The target is pyruvate synthase.

Target sequence: MFEIRIHSRGGQGGVTAAKLLAQAAFNDHKYATAAPFYGAERRGAPVVSFVRISDEPIKVYSQIRSPDLVVVLDSSVMDVIDVLNGIKPDGTVLINSAHAVTMDGHTTHHVDLTGIALSLGLVVAGSPILNTPVLGALAKLGIVSQESARKAIRGTFTDERNVKAAEQAYAEVTV

Starting binder: ESFEVEIEDVDDDADLFFIWTFQPGDDGNPQYILEMRPKGATLTVRSNSDITDVLYKLLELDDLDDKIRDAIKEVLKELDQ

The predicted pose of the binder on its target:
């Protein structure tokens, strides 16, 4: 069982990123679940989403308390949320950042997903689209295959700039 | 395009409201299992349709529990990003 917690703000596509990631894992012939953390969430507030990936059927219905991977789509949530809370000792981090970030001894991968989306004009209602480029970064980290990530993106979005954003994030994420 | 709805009262300690399971169906084609777990109840939907389409169809049910209806509306707002 591989457990992923995604931190974002409301309206940034974190729930959609979780759905796309679970779909990509299924395209890789895995069992997967995606779950938004339901609560008194409002636009701009911190939002948490969960993804589980396994070679076996998943029978777990609780929050992910000890993630293997933490994804931070918006670093500003770290001002109010401990994004490392409960992370496994060998757990890793993927963060939307143009620069390296130190995460308390955890291996940390960074990529400027915001810059990628802006450079391709992937903006909706004034916000850069993060949910598709993040799948490219996750594919580079080996969470899902690049082909399965492309398939999941194309199944949801017709604009090929979404696939291009994922391909650019794949190329640029630090390993 | 078909889906089944099953509602049962359950007493479990699940703390997630929505769980979207991606797995092969009985015929090997994709099946999506949408589970909604408000405290004290579970609604299970098994469908070959995309989860977003299922959520919109569930809102059309006349006798859907108000807590479930409100939760579906909330998650659809997040999915429309």

All structures here are computed, and each binding verdict is a prediction drawn from them rather than a measurement.

## Mutant 1: E78W

What does E78W do to complex formation with the target?

Result: Complex formation is predicted to be strongly favoured. Glu78, in the binder's second helix, touches only target Val15. Trp78 keeps that contact and reaches target Pro36, Ala40 and Val47, while binder Leu79 gains a hydrogen bond from its backbone to target Thr16. A broad aromatic ring probably covers this nonpolar patch better than a carboxylate can. The mutant becomes the incumbent, the design that subsequent changes build on and are compared with.

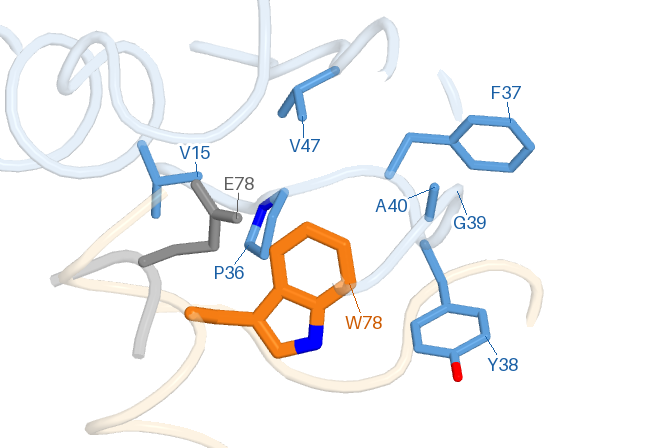
E78W near target Val15, Pro36, Ala40 and Val47, with the old side chain in gray, the new one in orange and target residues in blue. Throughout, dashed lines are the polar contacts of just the one model drawn; the text goes by what most predictions agree on, which may be fewer bonds.

## Mutant 2: D80N

Is D80N predicted to be the better binder?

Result: No, it is predicted to be worse. Near the end of the binder's second helix, both Asp80 and Asn80 merely graze target Gly11. The change removes a negative charge, but the contacts don't explain the loss. Asp80 stays.

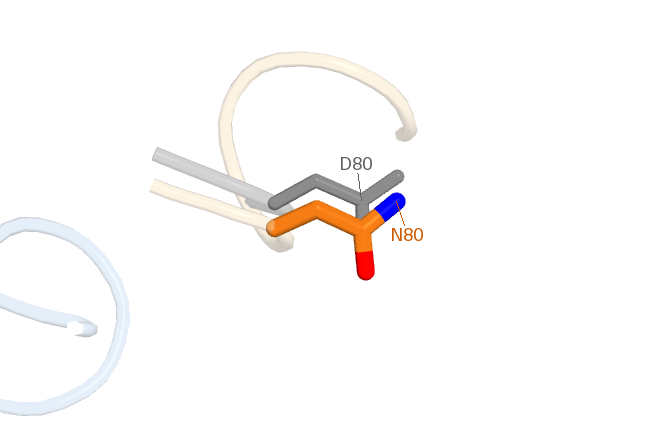
D80N, with no target residue close enough to be drawn.

## Mutant 3: F22M

Does F22M gain or lose affinity relative to the incumbent?

Result: It loses predicted affinity. On the binder's second strand, Met22 keeps the contacts of Phe22: target Ala22, Gln23 and Phe26, plus backbone hydrogen bonding with target Ala32. However, binder Tyr32 loses touch with target Phe26. A flat, rigid ring may support this cluster better than a flexible chain, and Phe22 is kept.

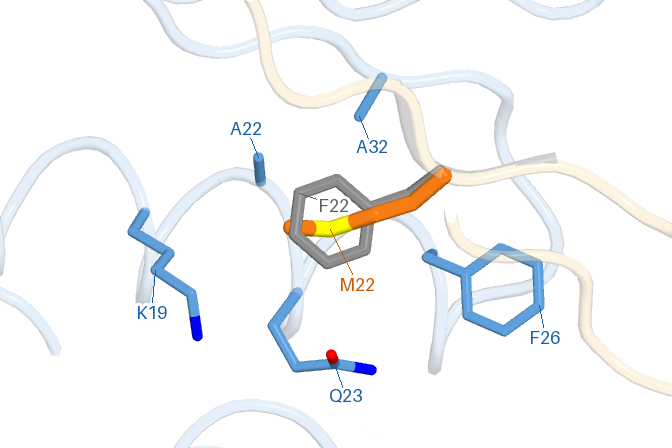
F22M beside target Ala22, Gln23, Phe26 and Ala32.

## Mutant 4: Q23G

True or false: Q23G weakens binding.

Result: True, predicted binding becomes much weaker. Binder Gln23, on the second strand, rests against target Tyr31, whereas Gly23 only brushes target Phe26. Binder Leu16 and Tyr32 also lose contacts with target Phe37 and Phe26, respectively. Glycine removes the side chain and probably loosens the strand, so the change is dropped.

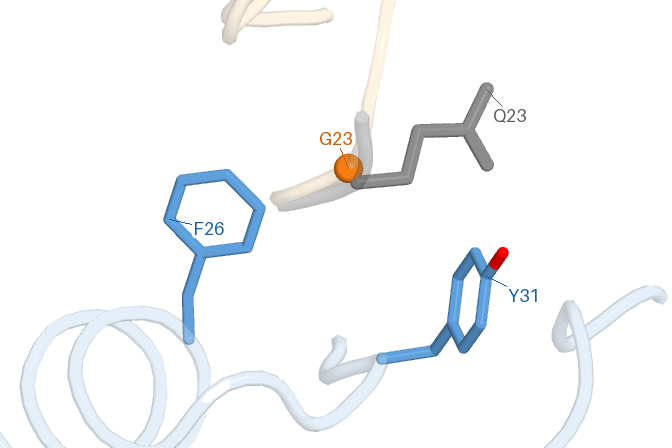
Q23G near target Phe26 and Tyr31.

## Mutant 5: D50E

After D50E, does the binder attach better than before?

Result: No, it is expected to attach less well. Either acid at this binder loop position forms a salt bridge with target Lys19. Elsewhere, binder Gln81 gains contact with target Val15, but binder Phe17 and Tyr32 come away from target Tyr38 and Phe26. The longer glutamate may hold the bridge at some cost to the surrounding fit. Asp50 remains.

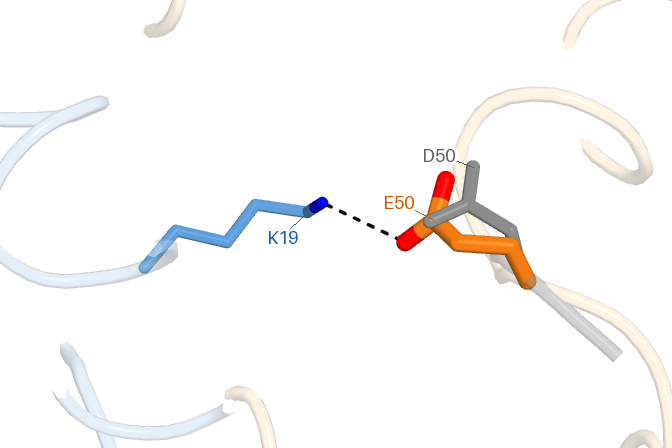
D50E next to target Lys19.

## Mutant 6: W78R

How does W78R affect complex formation?

Result: Complex formation is predicted to be strongly disfavoured. Arg78 leaves the patch of target Val15, Pro36, Ala40 and Val47 and lies against target Tyr38 instead. Both an acid and a base now trail tryptophan here, which suggests that this helix position needs a large nonpolar surface. Trp78 stays.

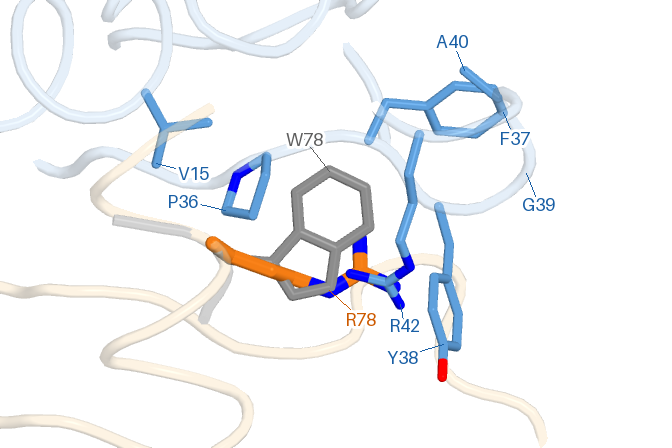
W78R among target Val15, Pro36, Tyr38 and Ala40.

## Mutant 7: L16F+Q31E

Is L16F+Q31E predicted to bind better than the incumbent?

Result: No, it is predicted to be comparable. Leu16, in a binder loop, nestles against target Phe37, Phe50, Ser62 and Gln63, while Phe16 contacts Tyr61 instead. Binder Asp15 loses its salt bridge with target Arg65, and position 31 on the third strand makes no lasting target contact as either residue. The changes could be individually neutral or could cancel out. Neither is adopted here.

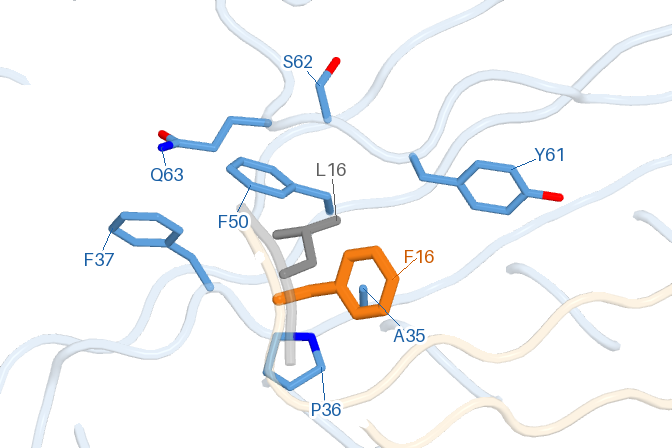
L16F near target Phe37, Phe50, Tyr61, Ser62 and Gln63.

## Mutant 8: L79A+Q81H

Does L79A+Q81H raise or lower affinity?

Result: It lowers predicted affinity sharply. At the end of the binder's second helix, Leu79 hydrogen-bonds through its backbone to target Thr16, which Ala79 hardly reaches. The terminal Gln81 makes backbone hydrogen bonds with target Gln12 and Gly13, and His81 keeps only the link to Gly13. The binder's tail seems less well anchored, though either change could be responsible. Both are discarded.

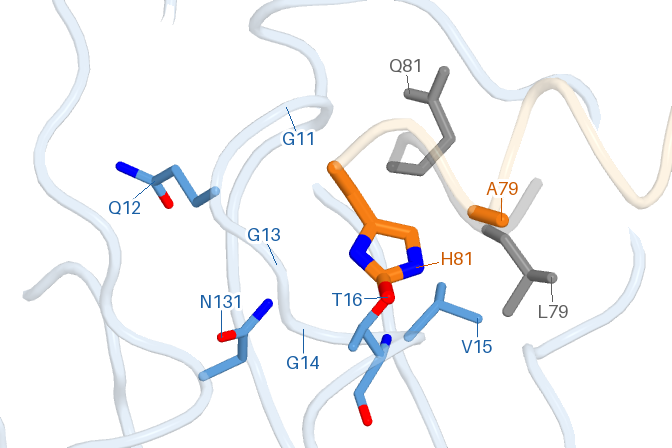
L79A+Q81H beside target Gln12, Gly13 and Thr16.

## Mutant 9: F18K

True or false: F18K makes this a weaker binder.

Result: True, it is predicted to be far weaker. Phe18, on the binder's second strand, lies against target Pro36, and with Lys18 the binder has no reliable modelled position on the target. Aromatic rings stack well against proline, and burying a charge there is probably costly. Phe18 is retained.

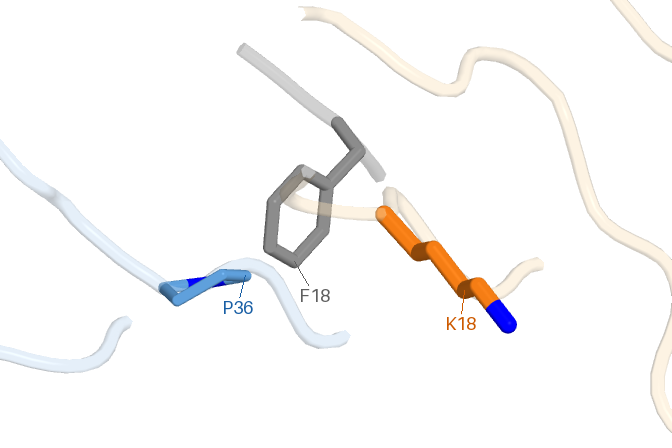
F18K next to target Pro36.

## Mutant 10: F22I

Does F22I help the binder attach?

Result: No, predicted attachment is poorer. Like methionine, Ile22 preserves the contacts with target Ala22, Gln23, Phe26 and Ala32, yet binder Tyr32 again parts from target Phe26. Binder Trp20 also shifts from target Val15 and Ala34 toward Ala22. Being hydrophobic is apparently not enough at position 22, where the shape of the ring seems to matter. Phe22 stays.

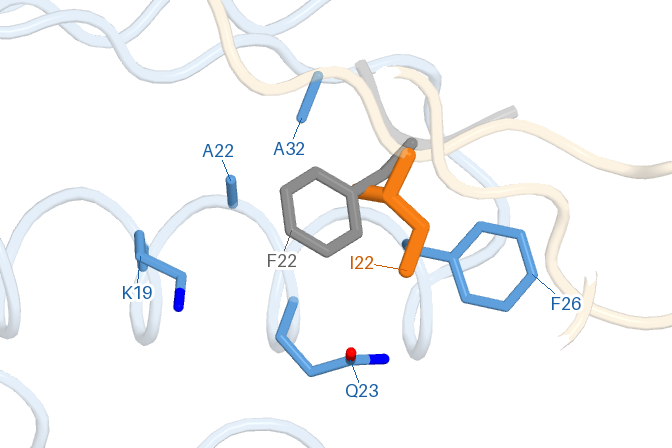
F22I beside target Ala22, Gln23, Phe26 and Ala32.

## Mutant 11: P30L

What effect does P30L have on complex formation?

Result: Complex formation is predicted to be disfavoured. Both Pro30 and Leu30, on the binder's third strand, touch target Phe26. Nearby, binder Tyr32 trades its contact with that ring for a hydrogen bond to target Gln23. Proline's rigidity may help hold this corner in shape, and it is kept.

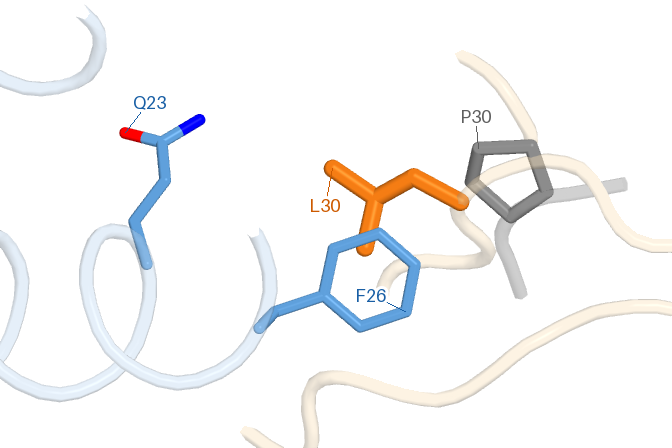
P30L near target Gln23 and Phe26.

## Mutant 12: T21Y+F22Y

Is T21Y+F22Y the better binder in the predictions?

Result: No, it is predicted to be much worse. On the binder's second strand, Tyr21 keeps threonine's contact with target Thr33 and adds Tyr61, while Tyr22 has the same partners as phenylalanine. Binder Leu16 loses target Phe37. Extra bulk at 21 or a poorly accommodated hydroxyl at 22 could be at fault, but the contacts don't settle it. The incumbent stands.

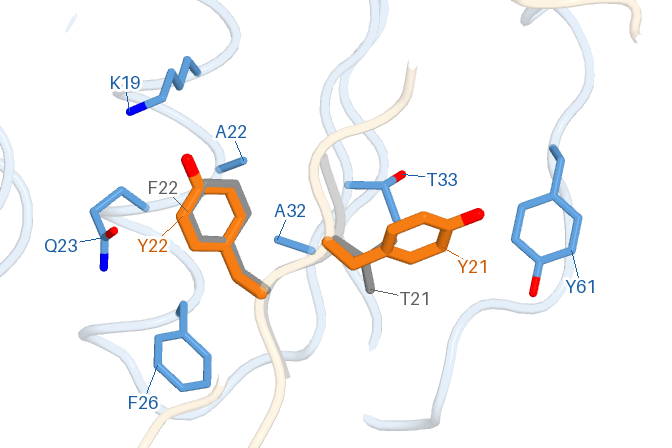
T21Y+F22Y near target Ala22, Gln23, Phe26, Thr33 and Tyr61.

## Mutant 13: W20E+Q23D

Is affinity gained or lost with W20E+Q23D?

Result: Much of the predicted affinity is lost, and no dependable pose emerges. In the incumbent, binder Trp20 covers target Val15, Lys19, Ala34 and Pro36 and pairs its backbone with Ala34, while binder Gln23 meets target Tyr31. Putting acids along this strand probably strips away needed packing, even with target Lys19 nearby. Their separate effects are unknown, and neither is kept.

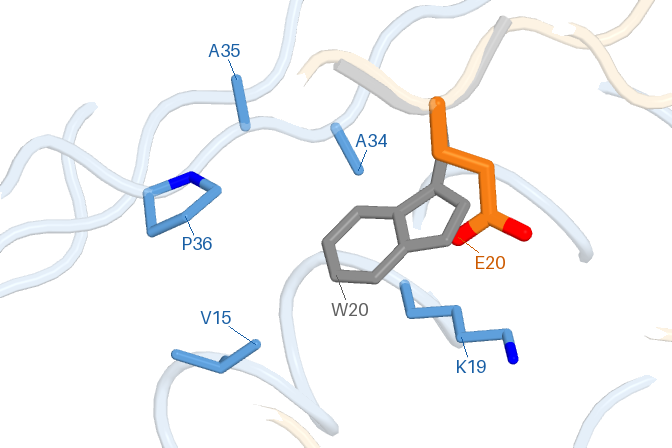
W20E among target Val15, Lys19, Ala34 and Pro36.

## Mutant 14: L79K+Q81A

True or false: L79K+Q81A reduces binding strength.

Result: True, the modelled binding is weaker. In the binder's tail, Lys79 preserves the backbone hydrogen bond to target Thr16. Ala81 bonds with the backbone of target Gly13 and Gly14 instead of Gln12 and Gly13, and touches Val15. Binder Tyr32 loses target Phe26. With the tail still anchored, the cause is unclear, and the pair is set aside.

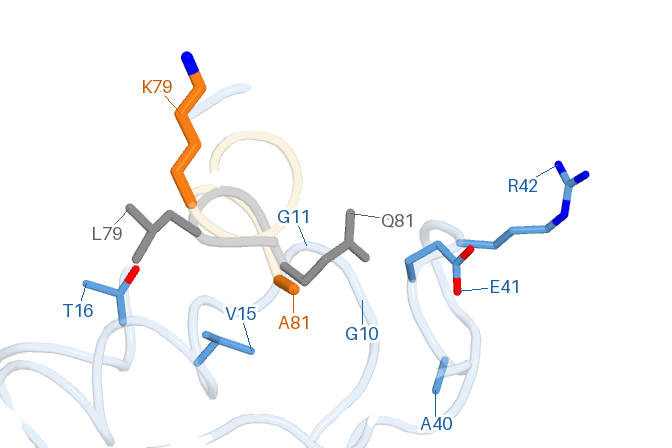
L79K+Q81A near target Gly11, Val15 and Thr16.

## Mutant 15: A14S+W20F

With A14S+W20F, does the binder attach better?

Result: Yes, it is predicted to attach better. Binder Ala14, in a loop, has no lasting target contact, and Ser14 just skims target Tyr61. Phe20 keeps target Lys19 and the backbone pairing with Ala34 but gives up tryptophan's reach to Val15 and Pro36. Meanwhile, binder Phe17 meets target Pro36 and binder Tyr32 hydrogen-bonds to target Gln23, though binder Asp15 loses its salt bridge with target Arg65.

A smaller ring may let the strand settle more comfortably, but the gain can't be assigned to either change alone. Both enter the new incumbent.

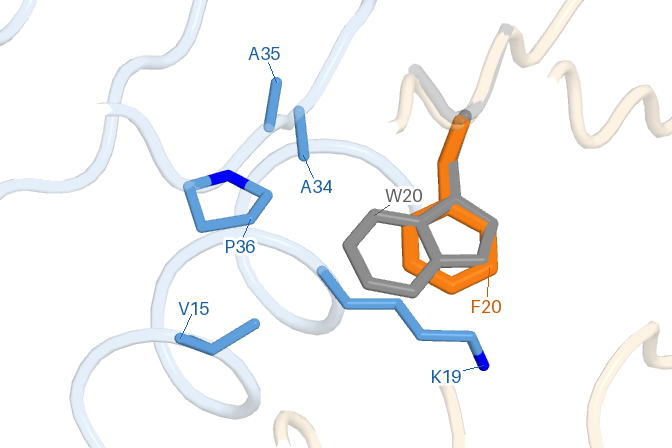
W20F among target Val15, Lys19, Ala34 and Pro36.

## Mutant 16: Q23L+Y32I

How does complex formation respond to Q23L+Y32I?

Result: It is predicted to be heavily disfavoured, and the binder's placement becomes uncertain. In the incumbent, binder Gln23 leans on target Tyr31, while binder Tyr32, on the third strand, touches target Phe26 and hydrogen-bonds to target Gln23. Aliphatic side chains offer neither that hydrogen bond nor a ring, which may explain the drop, although the two changes aren't separated. Both are rejected.

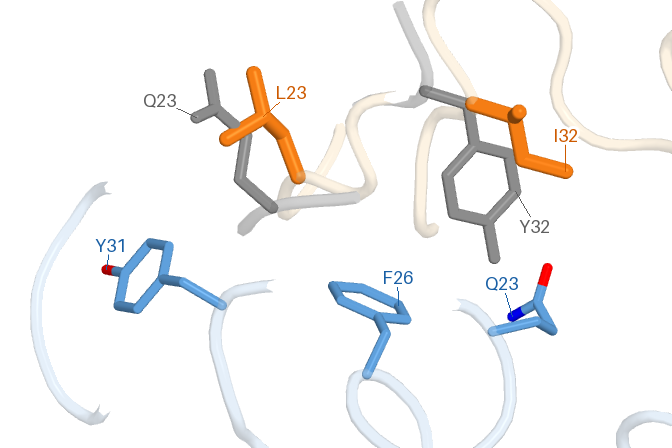
Q23L+Y32I beside target Gln23, Phe26 and Tyr31.

## Mutant 17: F20T

Is F20T predicted to improve on the incumbent?

Result: No, it is predicted to be far worse. Binder Phe20 lies along target Lys19 and pairs its backbone with target Ala34, whereas Thr20 yields no trustworthy pose. Threonine generally suits strands, so the likelier problem is the missing ring, which both phenylalanine and tryptophan can lay against lysine's hydrocarbon stem. Phe20 stays.

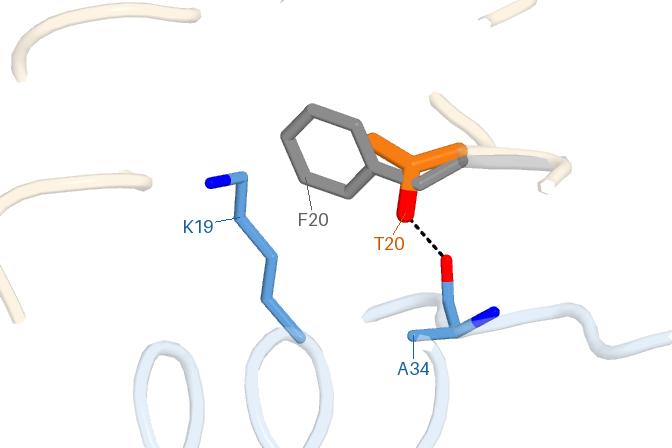
F20T next to target Lys19 and Ala34.

## Mutant 18: L16F+N48A

Does L16F+N48A gain or lose affinity against the incumbent?

Result: It gains predicted affinity. Binder Phe16 keeps all of leucine's partners: target Ala35, Phe37, Phe50, Tyr61 and Ser62. Binder loop position 48 has no lasting target contact as asparagine or alanine. Binder Asp15 gains a hydrogen bond to the backbone of target Gln63, and binder Glu35 gains one to target Tyr61, while binder Phe17 leaves target Pro36.

The larger ring may fill this aromatic pocket better. Still, L16F brought no net gain alongside Q31E on an earlier incumbent, so the background or the accompanying change may matter. Both changes are carried forward.

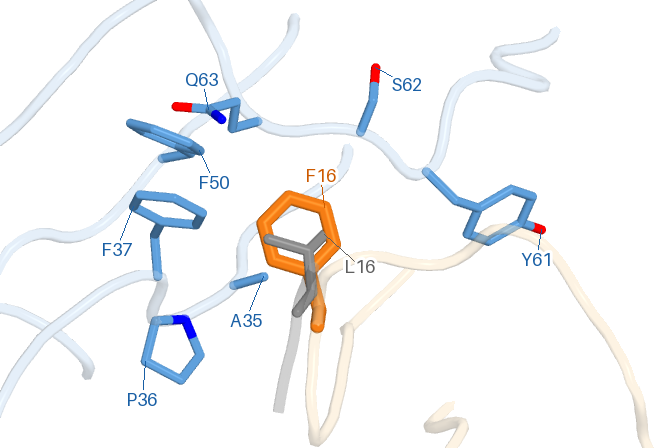
L16F among target Ala35, Phe37, Phe50, Tyr61 and Ser62.

## What the target wants

The best design overall carries A14S+L16F+W20F+N48A+E78W and is predicted to bind far better than the starting one.

Final binder: ESFEVEIEDVDDDSDFFFIFTFQPGDDGNPQYILEMRPKGATLTVRSASDITDVLYKLLELDDLDDKIRDAIKEVLKWLDQ

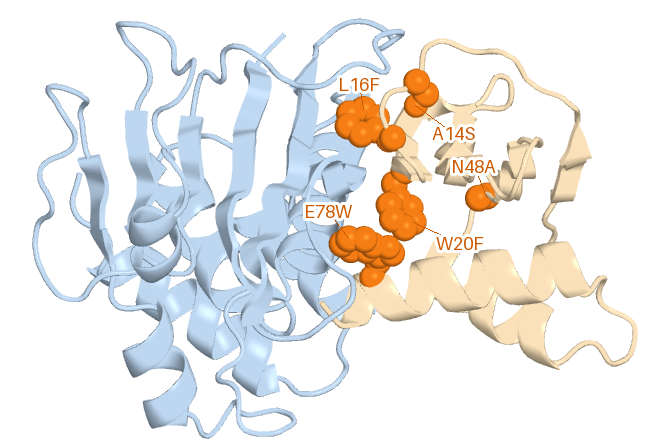
The whole final complex, with the target in pale blue, the binder in pale orange and side chains that differ from the start as orange spheres.

The predictions favour a binder strand that pairs its backbone with target Ala32 and Ala34 and presents aromatic side chains: Phe18 against target Pro36, Phe20 along target Lys19, and Phe22 against target Ala22, Gln23 and Phe26. On the helix, they favour Trp78 over target Val15 and Pro36, the clearest gain from a single change. The pocket by target Phe37, Phe50 and Tyr61 takes a large hydrophobic residue at binder position 16, with phenylalanine in the best design.

Around this core, the favoured designs keep binder Gln23 against target Tyr31, binder Pro30 and Tyr32 against target Phe26, and the short Asp50 bridging to target Lys19. They also keep the Leu79, Asp80 and Gln81 tail, whose backbone bonds to target Thr16 and Gly13.

The predictions argue against charge at binder positions 18 and 78, a small polar residue at 20, aliphatic replacements at 22 and glycine at 23. Even a swap that preserves a residue's own contacts can lower predicted binding, so its neighbours are worth checking too.